# Exploring a nanobody interface with a bacterial YdhG-like protein

The target, a bacterial YdhG-like domain-containing protein: MGRSRNTTDWTDASVDDFIAGQPSEKVRADSRALIELMSRITGEAPRMWGPTIVGFGSYHYRYASGREGDAPLAAFSPRRPELVIYVTPEALDAETMAGLGKHRATKACVYVKQLDDVNLDVLATLVERSISVAESTYPQDRS

The starting binder, a 113-residue nanobody: QVQLVESGGGLVQPGRSLRLSCAASGYTGIIGKMAWYRQAPGKQRELVASIFLSGLTNYADSVKGRFTISRDNGKNTVYLQMNSLKPEDTAVYYCNVGITGYWGQGTQVTVSS

The site spans target R40 to E44, where a helix runs into a loop, along with L73, the helix from T125 to S136, and the tail from Q140 to S143. Numbering is sequential along each chain and follows no antibody scheme.

All structures and binding changes here come from computation, not from laboratory measurement. Each mutant carries substitutions in the binder and is compared with the parent sequence, the best design up to that point.

## 1. What does F52I do?

F52, in CDR2, rests against target I41, E128 and I131. With isoleucine there, predicted binding is much weaker. The mutant has no reliable pose, which suggests that a smaller hydrophobic side chain cannot replace the broad ring.

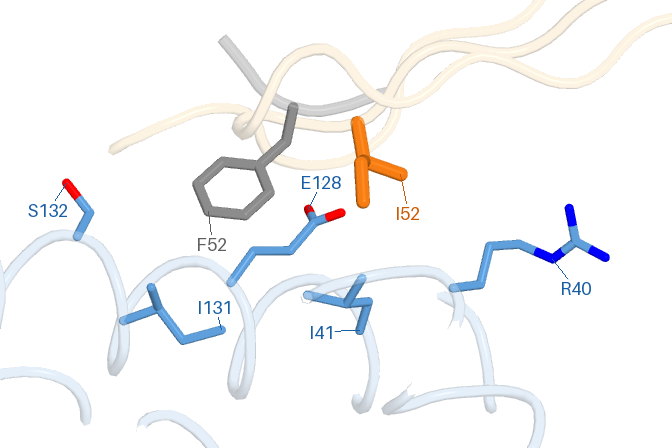
F52I near target I41, E128 and I131, with the old side chain gray, the new one orange and target residues blue. These views use one predicted model apiece and draw its polar contacts as dashes; the text goes by what most predictions agree on, which may be fewer bonds.

## 2. How does G32K/T100I fare?

G32, in CDR1, makes a backbone-to-backbone hydrogen bond with target R40, while T100, in CDR3, hydrogen-bonds to target E44. The pair underperforms badly in silico, and its placement is uncertain. Lysine may crowd the backbone pairing, and isoleucine lacks threonine's hydroxyl, but their effects cannot be separated.

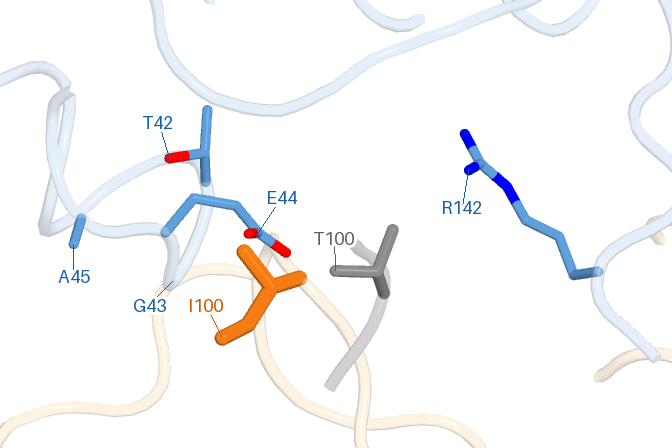
T100I near target G43, E44 and R142, with the mutant laid onto the parent's pose.

## 3. What happens with I99M?

I99, in CDR3, pairs its backbone with target T42 and nestles against T42, E44 and L73. Methionine is predicted to weaken binding sharply. No dependable complex emerges, perhaps because a flexible, unbranched chain holds this segment less firmly.

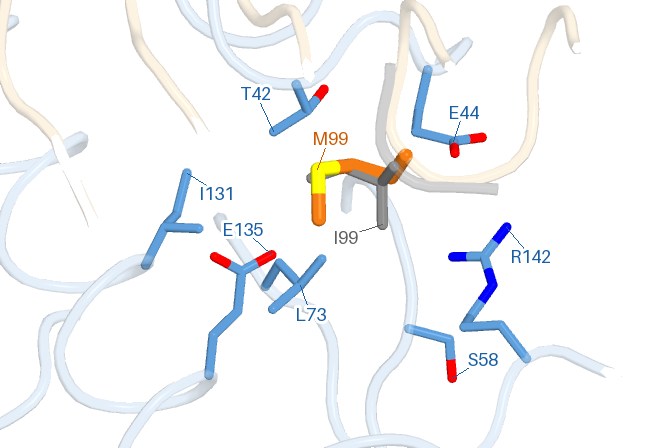
I99M among target T42, E44, L73 and I131.

## 4. What is the effect of G98T?

G98, in CDR3, only grazes target T42 and G43. Predicted binding is far weaker with threonine, and the binder finds no clear position. Glycine may matter for its small size or for the backbone shapes it allows.

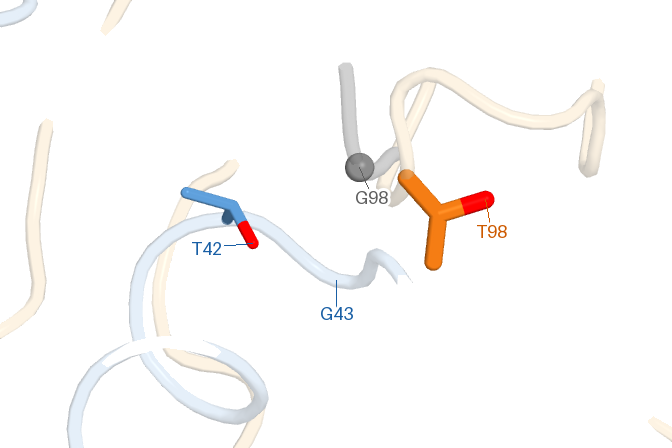
G98T beside target T42 and G43.

## 5. How does F52T compare?

Threonine replaces the ring that lies against target I41, E128 and I131. This mutant underperforms by a wide margin in silico, without a trustworthy pose. Like isoleucine, threonine probably covers too little of the patch.

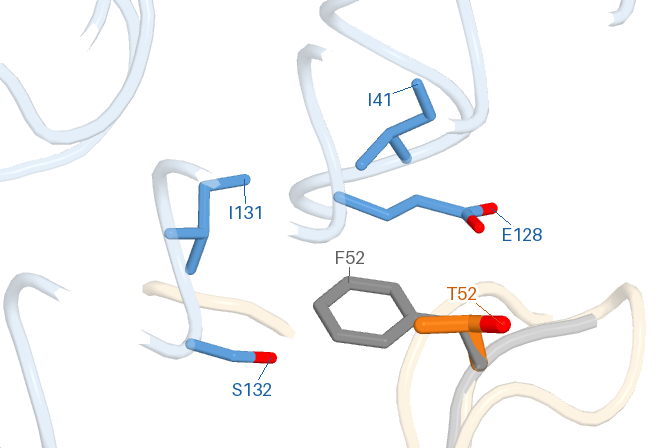
F52T near target I41, E128 and I131, with the mutant laid onto the parent's pose.

## 6. What comes of Y27L/L56I?

Y27, in CDR1, brushes target G43, and L56, in CDR2, leans on target E128 and R129. Predicted binding is stronger, so this mutant becomes the parent sequence.

L27 has no lasting target contact, and I56 keeps leucine's partners. Binder K33 gains a backbone pairing with target I41, F52 reaches target S132, and S54 adds a backbone hydrogen bond to target E128. Binder I30 and N58 loosen from target R40 and S132, respectively. The loops may be settling into a better fit, though neither substitution can be credited alone.

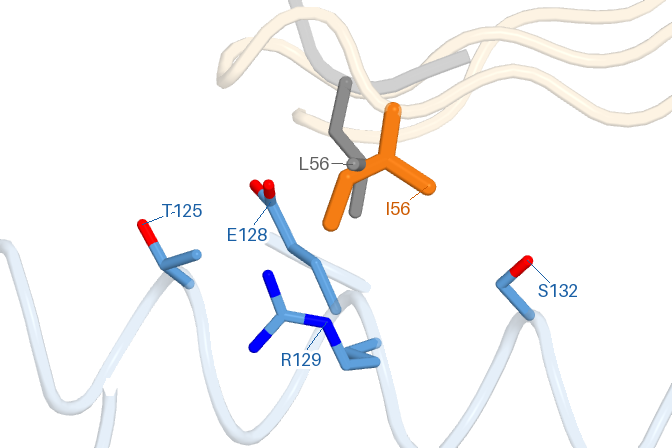
L56I beside target E128, R129 and S132.

## 7. What does G98L do?

Leucine replaces the glycine that skims target T42 and G43. It is predicted to weaken binding greatly, and the pose becomes unreliable. With both a polar and a greasy side chain faring poorly, space or backbone shape is a likelier limit than polarity.

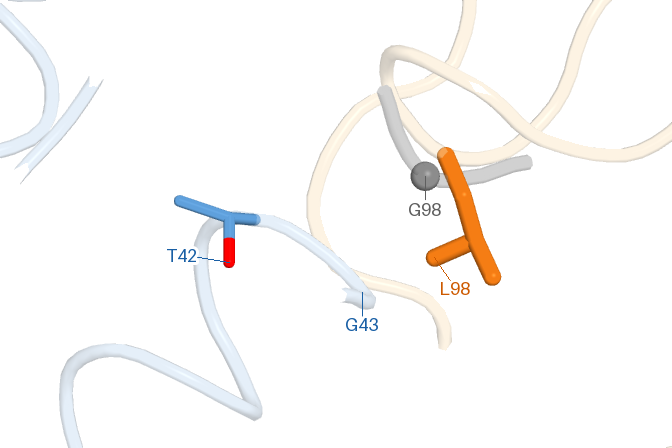
G98L beside target T42 and G43.

## 8. How does I99L fare?

This substitution moves the branch point of the side chain that meets target T42, E44 and L73. Predicted binding is much weaker. L99 keeps those contacts and the backbone bond, and the only loss is between binder F52 and target S132. The contacts hardly explain so large a drop, though branching next to the backbone may help isoleucine hold the loop's shape.

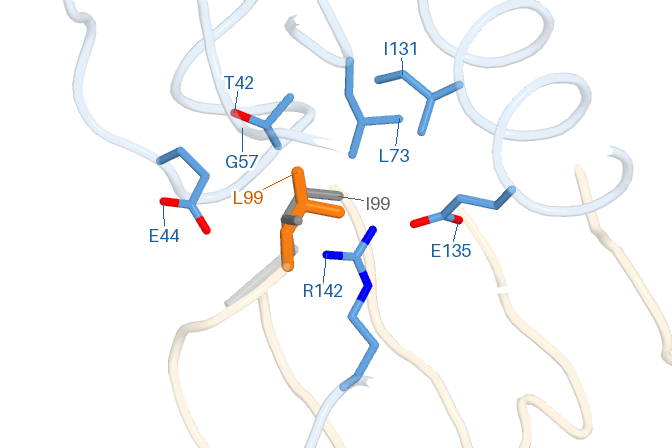
I99L among target T42, E44, L73 and I131.

## 9. What happens with G98F?

A ring takes the place of the glycine lightly touching target T42 and G43. The mutant underperforms severely in silico. F98 presses against both residues, but binder G32 and K33 lose their backbone bonds to target R40 and I41, and binder Q44 leaves target D141. The added bulk appears to pry CDR1 away.

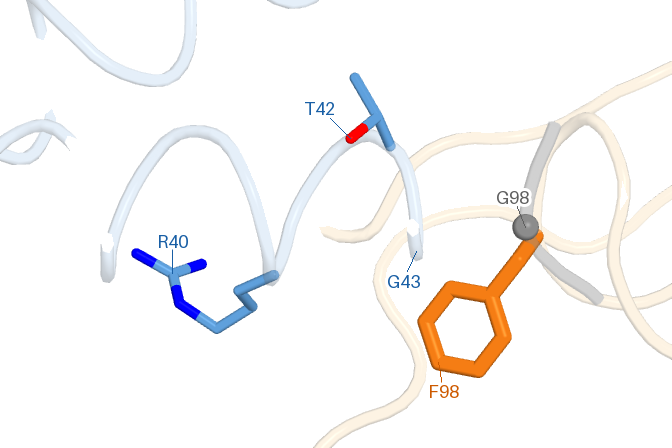
G98F near target R40, T42 and G43.

## 10. What is the effect of I99Y?

Tyrosine replaces the isoleucine lodged against target T42, E44 and L73. Predicted binding is far weaker. Y99 retains these contacts and adds a hydrogen bond to target E135. However, binder K33 loses its backbone pairing with target I41, and framework Q44 and R45 slip off target D141 and S143. Like methionine and leucine, tyrosine seems unable to reproduce isoleucine's fit.

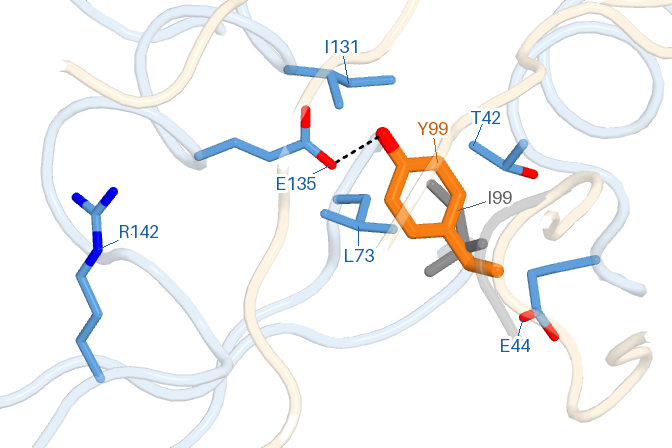
I99Y among target T42, E44, L73 and E135.

## 11. How does K33R compare?

K33, in CDR1, forms a salt bridge with target E135 and a backbone pairing with target I41. Arginine is predicted to strengthen binding and joins the parent sequence. R33 makes the same interactions, so no new partner explains the gain. Its longer reach and flat guanidinium group may engage the carboxylate more favorably.

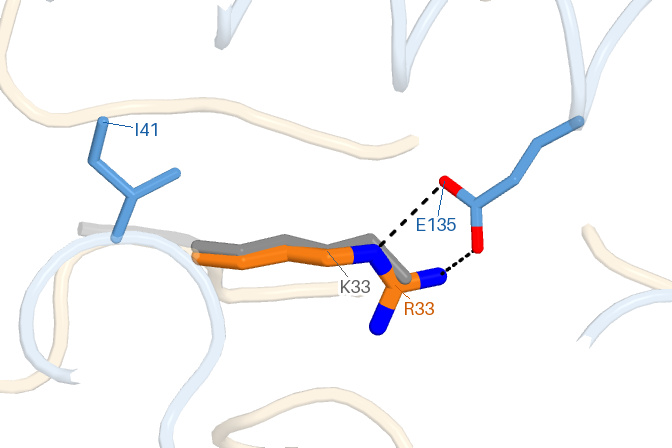
K33R with target I41 and E135.

## 12. What comes of G32N/N58I?

G32 pairs its backbone with target R40, while N58, in CDR2, sits at the fringe of target S132, E135 and S136. Together the substitutions leave predicted binding much weaker, with no settled pose. Both mutants that replace G32 fare poorly, hinting that glycine matters, but each carries a second change that could be responsible.

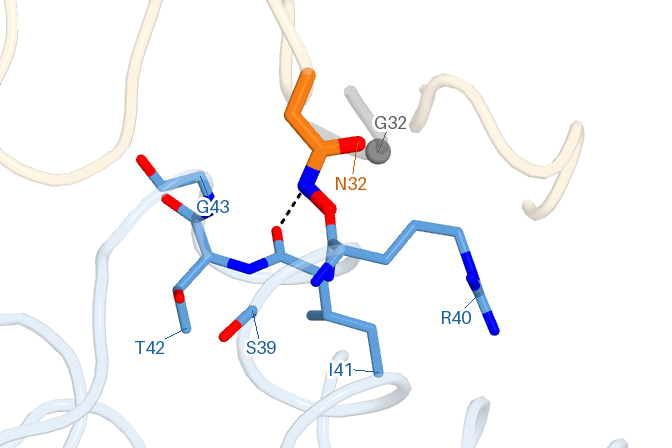
G32N near target R40, I41 and T42.

## 13. What does S50R/G98F do?

S50, in CDR2, makes only faint contact with target E135, as G98 does with target T42. The combination underperforms heavily in silico.

R50 forms a salt bridge with target E135 and hydrogen-bonds to S136 and the S132 backbone, while F98 lies against target T42 and G43. Binder S54 and N58 gain contacts too, but R33 and F52 lose their hold on target I41, and I99 leaves target E44. G98F was already costly in an earlier parent, so it may explain the drop, and the value of S50R alone is unknown.

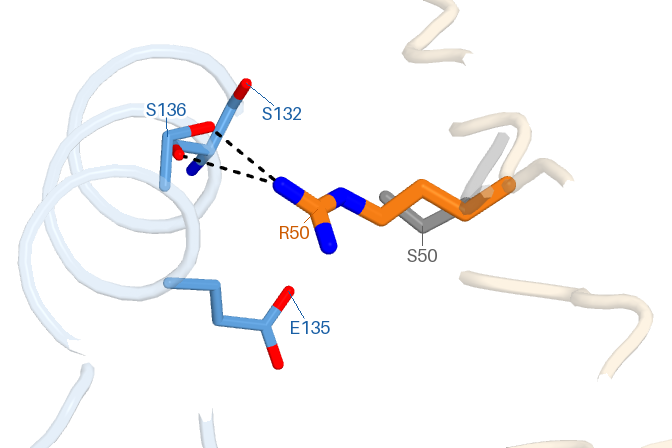
S50R near target S132, E135 and S136.

## 14. How does G98P fare?

Proline replaces the glycine that just reaches target T42. It is predicted to weaken binding drastically, and the complex is poorly defined. Proline adds bulk and restricts the backbone, so either explanation for the glycine preference still fits.

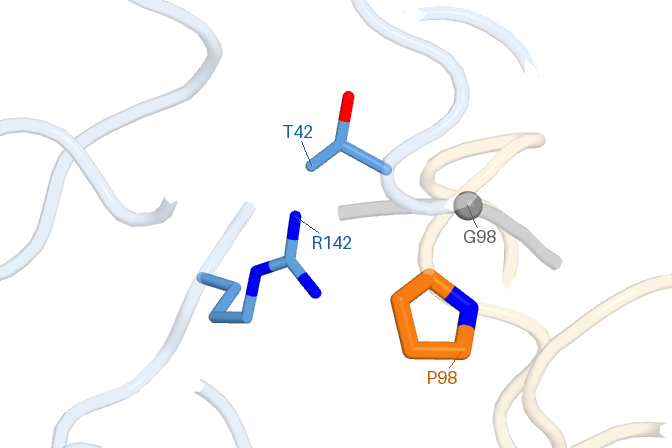
G98P with target T42 and R142.

## 15. What happens with I56F?

I56 lies against target E128 and R129. With phenylalanine, predicted binding is weaker. F56 keeps R129 but loses E128, suggesting that a compact aliphatic group fits these neighboring side chains better than a rigid ring.

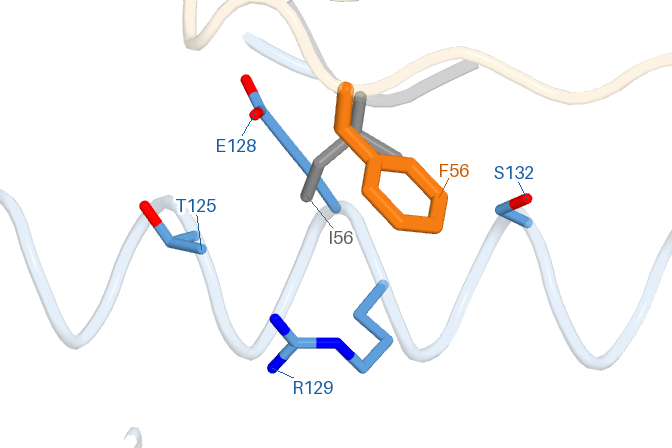
I56F beside target E128, R129 and S132.

## 16. What is the effect of G101S?

G101, in CDR3, has only glancing contact with target E44. The serine mutant outperforms the parent sequence in silico and takes its place. S101 hydrogen-bonds to the backbone of target G43, and binder T100 gains contact with target R142. A small hydroxyl probably helps secure the loop without crowding it.

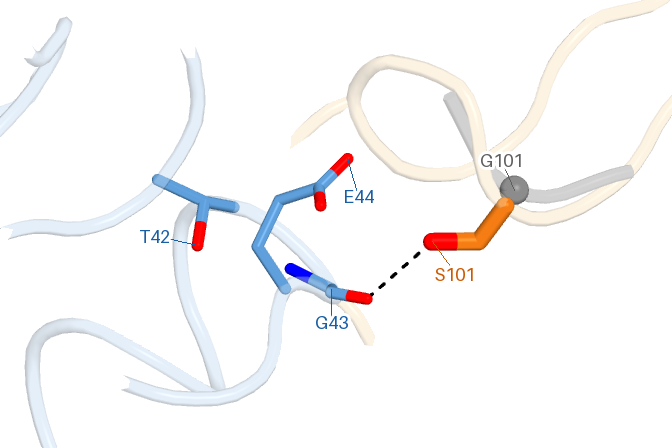
G101S near target T42, G43 and E44.

## 17. How does S101H compare?

S101 hydrogen-bonds to the backbone of target G43. Histidine leaves predicted binding about the same, and serine stays. H101 instead touches and hydrogen-bonds to target E44, while binder T100 shifts its packing from target R142 to E44. One polar contact apparently makes up for the other.

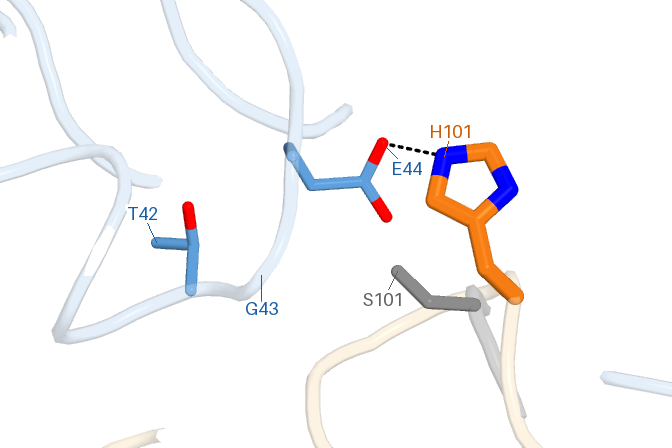
S101H near target T42, G43 and E44.

## 18. What does G29R do?

G29, in CDR1, has no consistent contact with the target. Predicted binding is essentially unchanged with arginine, which is not carried forward. R29 forms a salt bridge with target E36 and rests against R40. At the rim of the site, the cost of ordering and desolvating a long side chain may cancel that benefit.

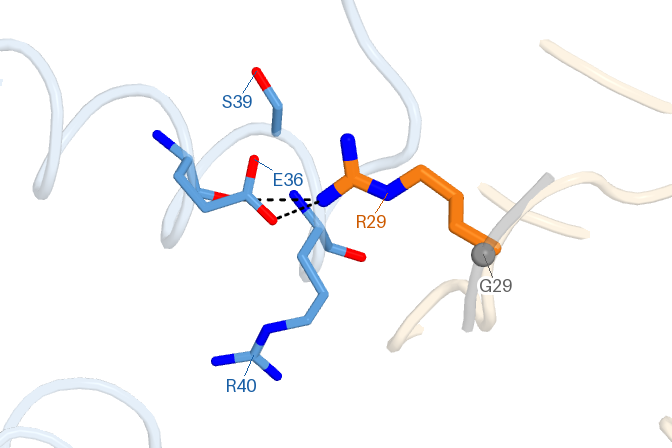
G29R near target E36, S39 and R40.

## What does this target want from a binder?

The best design overall carries Y27L/K33R/L56I/G101S, and its predicted binding is much stronger than that of the starting nanobody, with a confidently modelled interface.

Its sequence: QVQLVESGGGLVQPGRSLRLSCAASGLTGIIGRMAWYRQAPGKQRELVASIFLSGITNYADSVKGRFTISRDNGKNTVYLQMNSLKPEDTAVYYCNVGITSYWGQGTQVTVSS

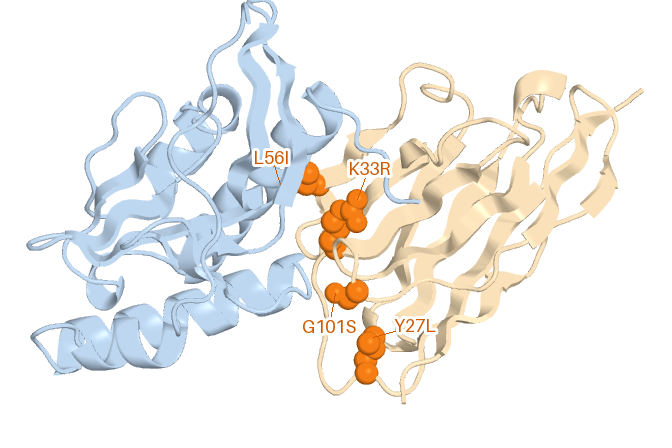
The final complex, with the target pale blue, the binder pale orange and the side chains that differ from the start as orange spheres.

The predictions favor a binder that grips the backbone of target R40 to G43. Binder G32, R33 and I99 pair backbone to backbone with R40, I41 and T42, and S101 bonds to G43. This arrangement appears to need glycine at binder position 98 and isoleucine at 99. Position 101 accepts serine or histidine, and keeping G32 and T100 is prudent, although neither is tested alone.

Along the target's later helix, the predictions favor binder F52 over I41 and I131, arginine at 33 facing E135, and a compact aliphatic residue at 56 against E128 and R129. Binder S54 supplies hydrogen bonds to E128. Framework Y37, Q44, R45 and W103 hold the target's tail in the model, but their preferences are untested.

The changes to avoid are shrinking F52, replacing G98 or I99, and placing a phenylalanine at 56. Extra contacts alone are a poor guide, since a rim salt bridge brings no predicted gain, and the bulky mutants that add contacts while losing backbone pairing are predicted to bind far more weakly.